# Shaping a minibinder for a prolyl 4-hydroxylase domain

The target is a fungal protein from Leotiomyceta containing a prolyl 4-hydroxylase alpha subunit Fe(2+) 2OG dioxygenase domain. Its binding site spans a set of largely hydrophobic strands, a short helix and the surrounding loops.

Target sequence: MMEDLQVTRYLEGQQYTNHYDWAANPAARNQTTNRETTFFAVLDVECASCGTRFPKISVDWGVEDERWCNLVDCAAQTELTVRAVAGSAVFWRNLHSDGTGDARTLHAGLPAVGGKKIGLNIWTRRGV

Starting 64-residue minibinder: MSEDDELYIILIKDKETGEKSKIVEEPKDAKIIYKEVPLIKLIKIMAEKKLSADEILKILLGEN

A model of the two together, with the target as the first chain:
């Protein structure tokens, strides 16, 4: 099941602090589904360092394939930081195979310093 | 926790054609994959066909 597509606009200085896209207790809200996957595409961007940071995912970007640095902040050695690049997207699964939320998917939208960011979210849902 | 629940983070760049998904970085927490696809076409297919999680993942990870 796919949610309706959501366009998100971040204006100068706006951010979205660390959060999960999955719900910890869907039953408490009478929900029978949870967000299984997140697809986030960057449609337009003016800010320079307004990507998506995953603080639970440690990375060590070597000097290998330079194409990594087109989509990730290669200076961010301790936390995966996905750059906001127009015409790019990031996809991940929010839930473990047993349907519980994956804590590794904690993420933030970094502050939109230097201008706006326009994103497109596509979420799929799974029965709980 | 079980390592059978591997987390994929798939980074997608629009239409740099001819490049297959081949860059993999495996930190202890996730498998990170860089892939180039026709992004607008992918979005259209996902929305029009209401693709499931597994269908999207198959497209992004598939070599066929």
């Amino acid at each position: 099941m796919m949610e309706d597509l959501q366009v998100t606009r971040y204006l100068e200085g706006q951010q979205y602090t660390n959060h999960y896209d999955w719900a910890a207790n869907p039953a408490a809200r009478n929900q029978t589904t949870n967000r299984e996957t997140t697809f986030f595409a960057v449609l337009d961007v003016e800010c320079a360092s307004c990507g998506t940071r995953f603080p639970k995912i440690s990375v060590d970007w070597g000097v290998e394939d330079e194409r990594w640095c087109n989509l990730v902040d290669c200076a961010a050695q301790t936390e995966l930081t996905v750059r906001a690049v127009a015409g790019s997207a990031v996809f991940w699964r929010n839930l473990h195979s047993d349907g519980t939320g994956d804590a590794r998917t904690l993420h933030a939208g970094l502050p939109a310093v230097g201008g706006k960011k326009i994103g497109l979210n596509i979420w799929t849902r799974r029965g709980v | 926790m079980s390592e059978d629940d591997e987390l994929y983070i798939i980074l997608i760049k629009d239409k740099e054609t001819g490049e297959k998904s081949k860059i993999v970085e495996e930190p202890k927490d996730a498998k990170i994959i860089y892939k180039e696809v026709p992004l607008i076409k992918l979005i259209k297919i996902m929305a029009e066909k209401k693709l499931s999680a597994d269908e999207i993942l198959k497209i992004l990870l598939g070599e066929n």

Every structure and outcome here is computed, and none is measured. Each variant mutates the binder and is compared with the baseline, the best design up to that point.

## The first strand and its surroundings

Q: Binder Tyr8 grazes target Phe91, Trp92 and Arg93, while binder Leu60 rests on Phe91. Do Y8F and L60K strengthen the predicted hold?

A: No, predicted binding gets much weaker. Phe8 makes a backbone hydrogen bond with target Arg93, but Lys60 finds no lasting partner. Taking hydrophobic cover away from Phe91 is a plausible cause.

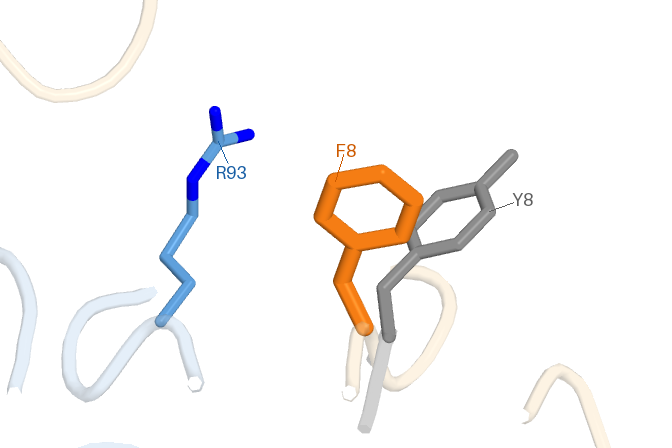
Y8F beside target Arg93, with the old side chain gray, the new one orange and the target blue. Each close-up shows one of several predicted models, with close polar atoms joined by dashes; the text follows the consensus of the predictions, so the two can differ.

Q: Binder Asp14 pairs its backbone with target Gly87, and binder Pro27 skims target Ile57 and Ser58. Are D14H and P27T enhancing, neutral or detrimental?

A: Enhancing, by prediction, and both enter the baseline. His14 keeps the backbone bond, while Thr27 reaches target Val59. The contacts do not settle which mutation helps.

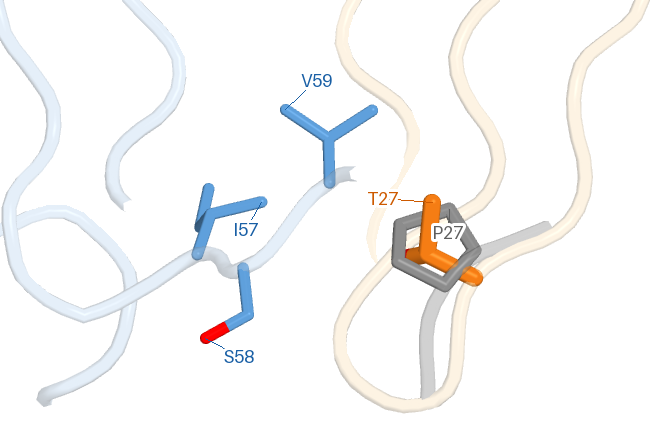
P27T beside target Ile57, Ser58 and Val59.

Q: Binder Ile10 lies against target Phe91, and binder Asp29 meets target Ile57, Ser58 and Arg104. True or false: the I10S, D29E variant binds less tightly than the baseline?

A: True, it is predicted to bind far less tightly. Both positions keep their partners, but small, polar serine probably cannot replace isoleucine's strand-favoring shape against an aromatic ring.

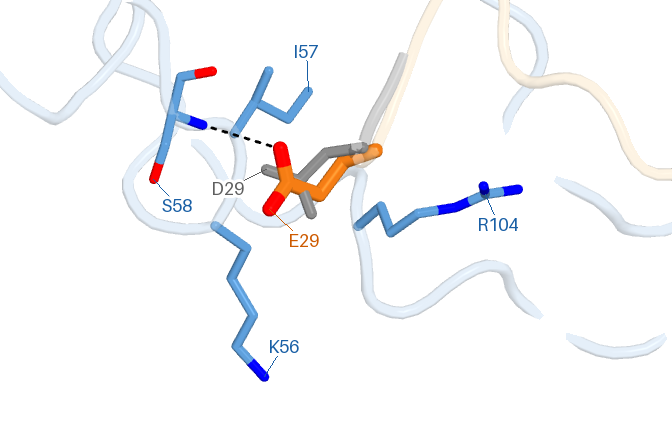
D29E with target Lys56, Ile57, Ser58 and Arg104.

## The loops and nearby strands

Q: Binder Glu6 only brushes target Arg104, as binder Leu51 does target Met2 and Thr124. Do E6K and L51S weaken or strengthen binding?

A: They weaken modelled binding. Both new residues remain peripheral, and elsewhere binder Ile32 loses target Trp61. The contacts offer no clear explanation.

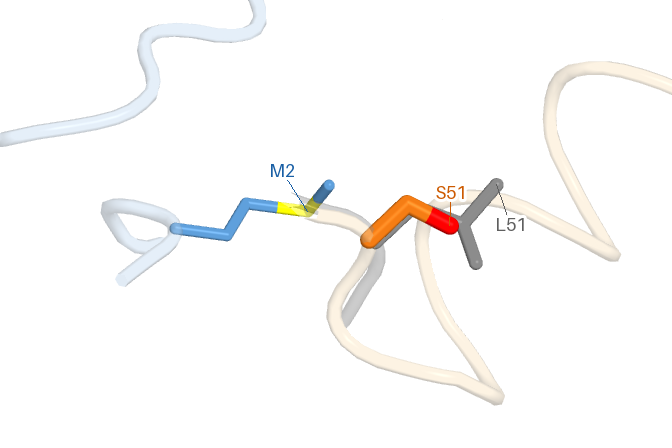
L51S near target Met2.

Q: Binder Tyr8 sits at the interface's fringe, while Ile23, on the second strand, covers target Asp65, Arg67 and Trp68. Do Y8M and I23N raise binding?

A: They don't; predicted binding is flat. Met8 stays marginal and Asn23 retains only Trp68. Either Ile23's wider coverage is dispensable or small gains elsewhere offset its loss.

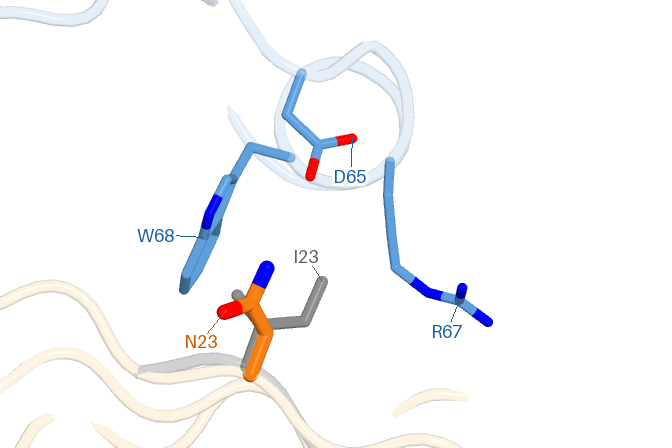
I23N with target Asp65, Arg67 and Trp68.

Q: Binder Ile10 meets target Phe91 through both backbone and side chain, and binder Leu51 lies near target Met2. Is I10L with L51K favorable or unfavorable?

A: Strongly unfavorable in the prediction. Leu10 still meets Phe91, while Lys51 has no stable contact. Leucine lacks the beta branching that suits isoleucine to a strand, which may matter, though Lys51 could share the blame.

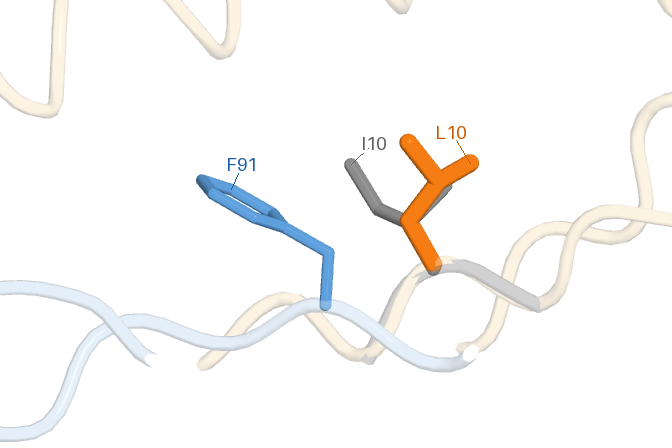
I10L against target Phe91.

Q: In the baseline, binder Asp5 hydrogen bonds to target Ser97 and Arg104, and binder Ile32 nestles among target Trp61, Trp68 and Leu80. Do D5L and I32V strengthen the hold?

A: No, computed binding gets much weaker. The binder shifts position, with Leu5 against target Ile57 and Arg104, and Val32 reaching only Trp68. Lost hydrogen bonds and an underfilled hydrophobic patch may both contribute.

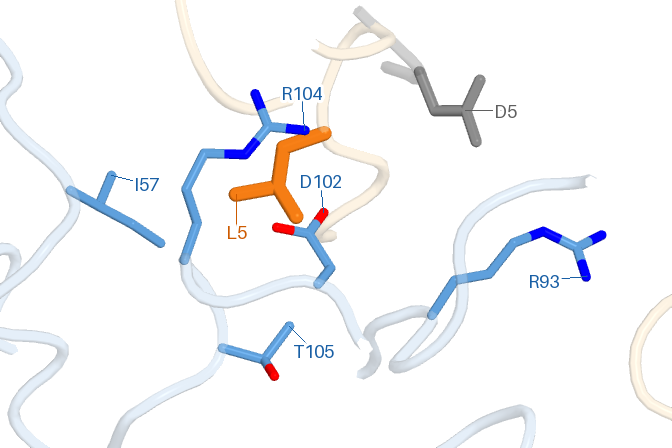
D5L near target Ile57, Arg104 and Thr105, with the old binder laid onto the new pose.

## Where the helices and strands meet the target

Q: Binder Leu7 leans on target Arg104 and Thr105, and Ala53, in the binder's second helix, touches target Glu36. Are L7I and A53E enhancing, neutral or detrimental?

A: Highly detrimental to predicted affinity. Ile7 keeps only Arg104. Glu53 forms a salt bridge with target Arg93, but binder Asp54 loses its own, and the new charge sits close to Glu36. The likely net result is added repulsion with no extra bridge.

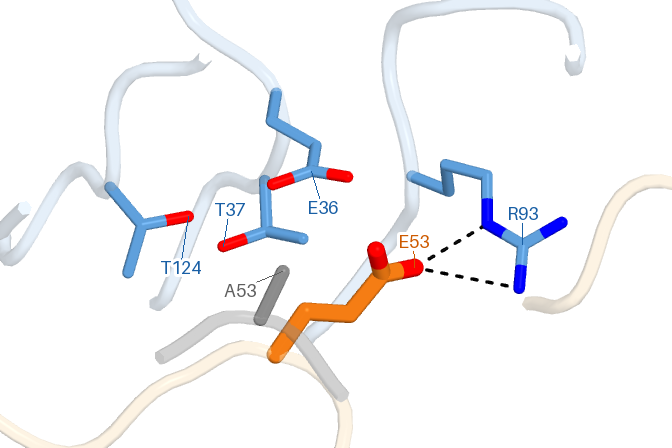
A53E among target Glu36, Thr37 and Arg93.

Q: Binder Leu7 contacts target Arg104 and Thr105, while Ala47, in the binder's first helix, touches target Leu5. True or false: the L7A, A47I variant binds less tightly?

A: False; modelled binding is roughly equal. Ala7 gives up Thr105, and Ile47 adds target Ile122. A loss and a gain may cancel, or both may be minor.

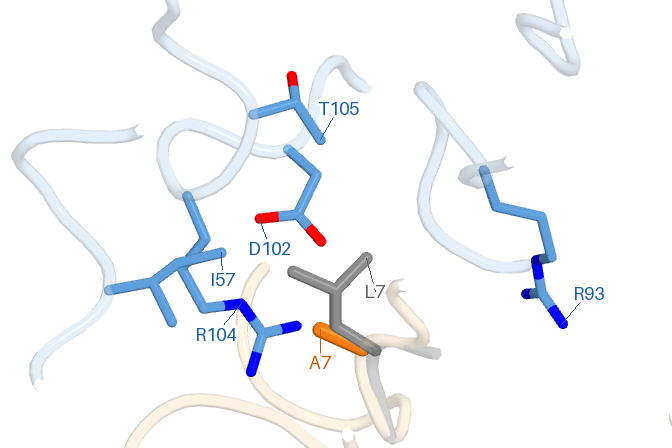
L7A near target Ile57, Arg104 and Thr105.

Q: Binder Ile32 spans target Trp61, Trp68 and Leu80, and binder Leu39 lies over target Gly87 and Ser88. Do I32V and L39F weaken or strengthen binding?

A: They weaken it in the prediction. The new phenylalanine adds target Ala41 and Ala89, but Val32 again keeps only Trp68. Valine, one carbon smaller, seems too short for this patch, although the ring may carry its own cost.

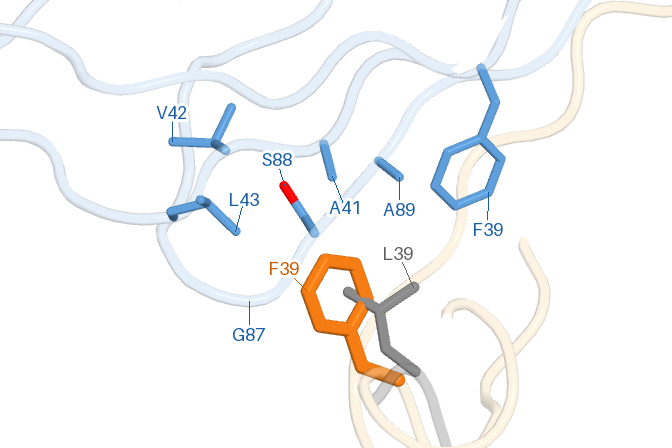
L39F near target Phe39, Ala41, Gly87, Ser88 and Ala89.

Q: Binder Asp29 touches target Ile57 and hydrogen bonds to Ser58 and Arg104, while binder Lys50 scarcely reaches target Met2. Do D29M and K50W raise binding?

A: They don't; they lower predicted binding. Trp50 settles against Met2, but Met29 contacts only Arg104. Methionine cannot reproduce the carboxylate's bond to the Ser58 backbone, which may outweigh the new packing.

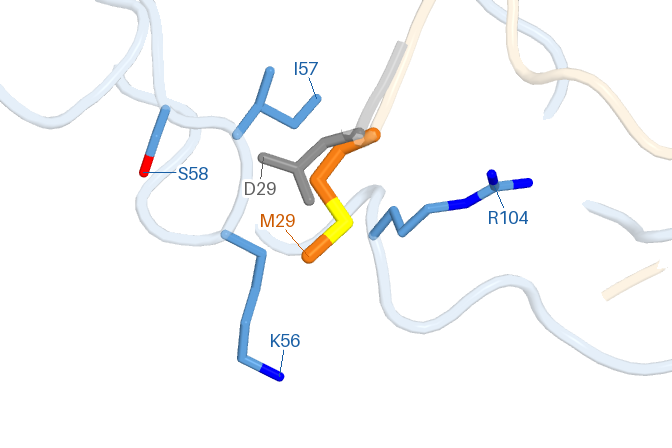
D29M with target Lys56, Ile57, Ser58 and Arg104.

Q: Binder Lys13 rests on target Leu71, and binder Leu39 on target Gly87 and Ser88. Is K13L with L39F favorable or unfavorable?

A: Unfavorable for computed binding. Leu13 keeps Leu71, and the new ring adds target Phe39, Ala41 and Ala89. These extra contacts do not explain the decline. Both variants carrying L39F fare worse, hinting at a poor fit, but neither isolates it.

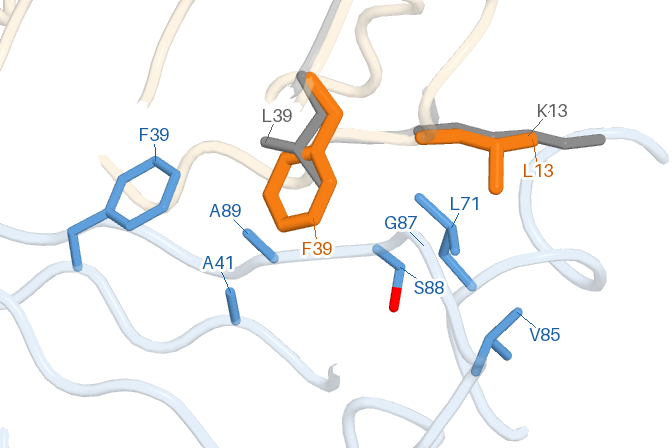
L39F and K13L near target Phe39, Ala41, Leu71 and Ala89.

Q: Binder Lys28 grazes target Ser58, and binder Ala53 sits against target Glu36. Do K28Q and A53R strengthen the hold?

A: No, predicted binding gets much weaker. Gln28 has no lasting contact. Arg53 forms a salt bridge with Glu36 but approaches positively charged target Arg93, and binder Asp54 again loses its bridge. Between opposite charges, a long side chain of either sign probably clashes with one.

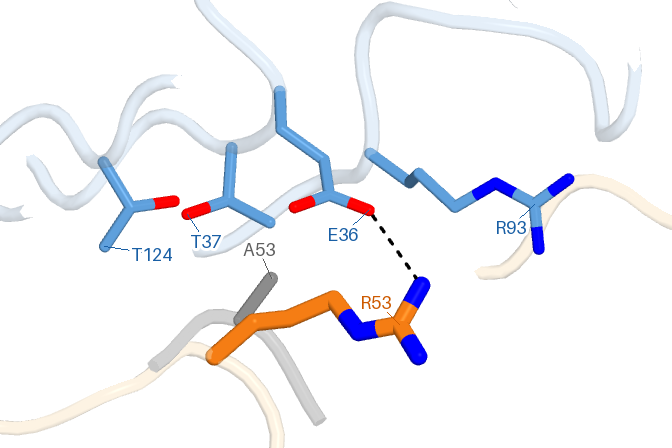
A53R among target Glu36, Thr37 and Arg93.

## The hydrophobic patches and their rim

Q: Binder Leu11 tucks among target Trp68, Leu71, Val82 and Val90, and binder Thr27 touches target Val59. Are L11M and T27V enhancing, neutral or detrimental?

A: Neutral, as modelled. Met11 trades Val90 for target Val72, suggesting that this pocket accepts another flexible hydrophobic residue. Val27 only skims the target loop, so firm contact with Val59 looks optional.

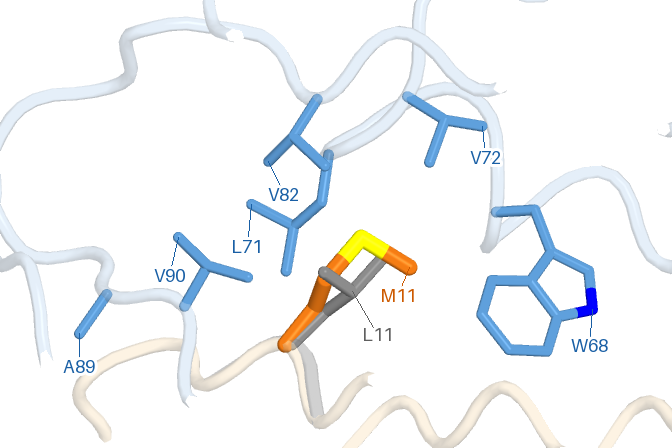
L11M among target Trp68, Leu71, Val72, Val82 and Val90.

Q: Binder Ile12 contacts target Phe39 and Ala89, and binder Ser21 hydrogen bonds to target Arg67. True or false: the I12Y, S21D variant binds less tightly?

A: True, it is expected to bind less tightly. Tyr12 adds target Phe91 and Asp21 forms a salt bridge with Arg67. However, binder Leu42 loses target Phe39, and binder Asp54 loses its bridge to target Arg93. The bulky tyrosine may disturb how the helices sit.

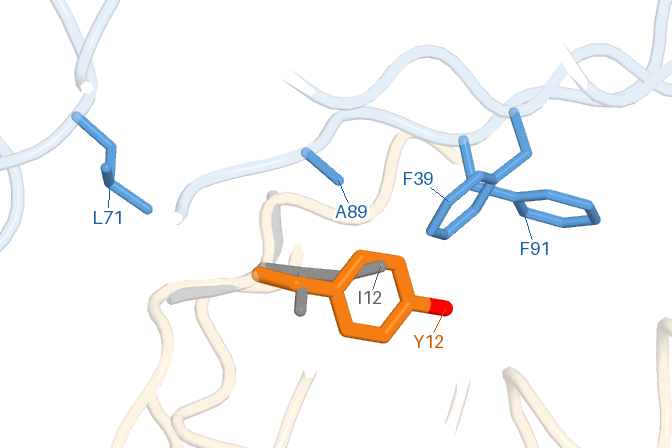
I12Y with target Phe39, Leu71, Ala89 and Phe91.

Q: Binder Met46 lies on target Phe39 and Ile122, and binder Ala47 on target Leu5. Do M46I and A47V weaken or strengthen binding?

A: They strengthen predicted binding, and both join the baseline. Ile46 and Val47 keep the same partners, while binder Leu39 regains target Phe39. Branched side chains may fit this hydrophobic surface more snugly, though the credit belongs to the pair.

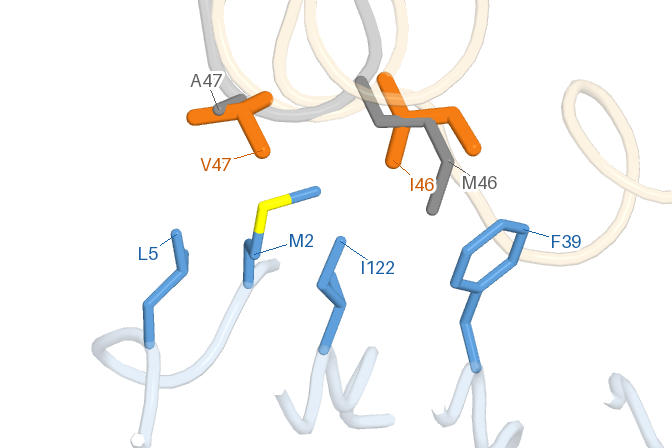
M46I and A47V with target Met2, Leu5, Phe39 and Ile122.

Q: Binder Ile32 meets target Trp61, Trp68 and Leu80, while binder Leu51 brushes target Met2 and Thr124. Do I32L and L51M raise binding?

A: They don't; computed binding is flat. Met51 stays peripheral, and Leu32 keeps all three partners. Set beside valine, this suggests that reach matters more than branching at position 32.

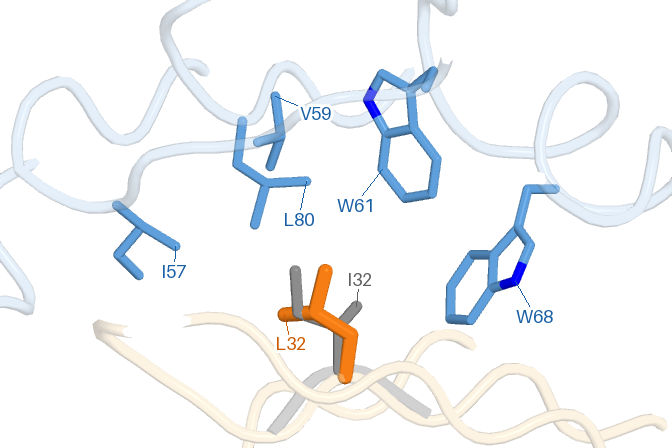
I32L among target Trp61, Trp68 and Leu80.

Q: Binder Asp29 engages target Ile57, Ser58 and Arg104, and binder Ala53 touches target Glu36. Is D29E with A53G favorable or unfavorable?

A: Neither; the prediction looks neutral. Glu29 preserves the bond to the Ser58 backbone, and Gly53 offers Glu36 a backbone hydrogen bond. Tolerance of D29E here points toward I10S as the main cost when those two appear together.

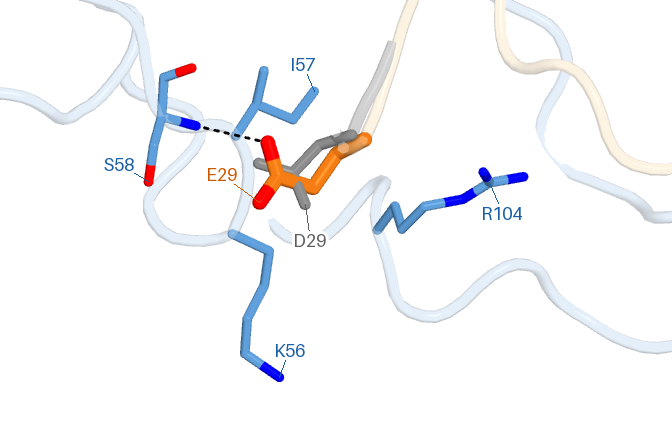
D29E beside target Lys56, Ile57, Ser58 and Arg104.

## The whole interface

The best design carries D14H, P27T, M46I and A47V. It is predicted to bind far better than the starting design, and its interface is modelled with confidence.

Final sequence: MSEDDELYIILIKHKETGEKSKIVEETKDAKIIYKEVPLIKLIKIIVEKKLSADEILKILLGEN

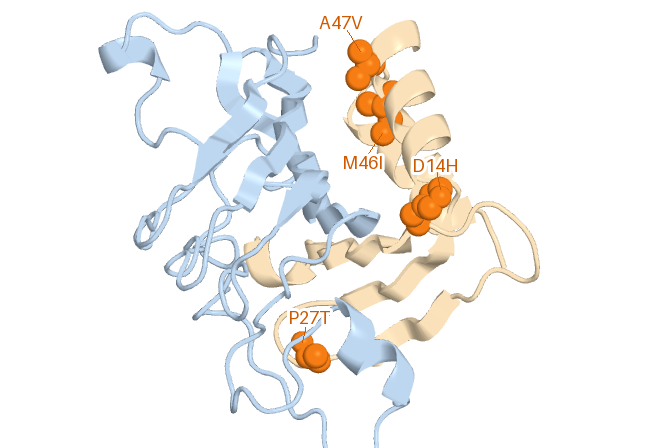
The final complex, with the target pale blue, the binder pale orange and side chains that differ from the start as orange spheres.

Because mutations come in pairs, preferences at single positions are inferences. The predictions favor a binder strand whose positions 10, 12 and 14 pair backbone to backbone with target Phe91, Ala89 and Gly87, with isoleucine at 10 and 12. Around target Trp68, they favor leucine or methionine at binder position 11 and isoleucine or leucine at 32.

On the binder's helices, they favor Leu39, the branched pair Ile46 and Val47, and Leu60 covering target Phe91. At the polar rim, they prefer an acidic residue at binder position 29 for target Ser58, and a small one at 53 that leaves binder Asp54 free to pair with target Arg93.

The predictions argue against long charged side chains at binder position 53, lysine at 60, valine at 32 and aromatic bulk at 12 or 39. On this surface, they tend to favor a close fit that preserves neighboring interactions over a larger side chain that touches more of the target.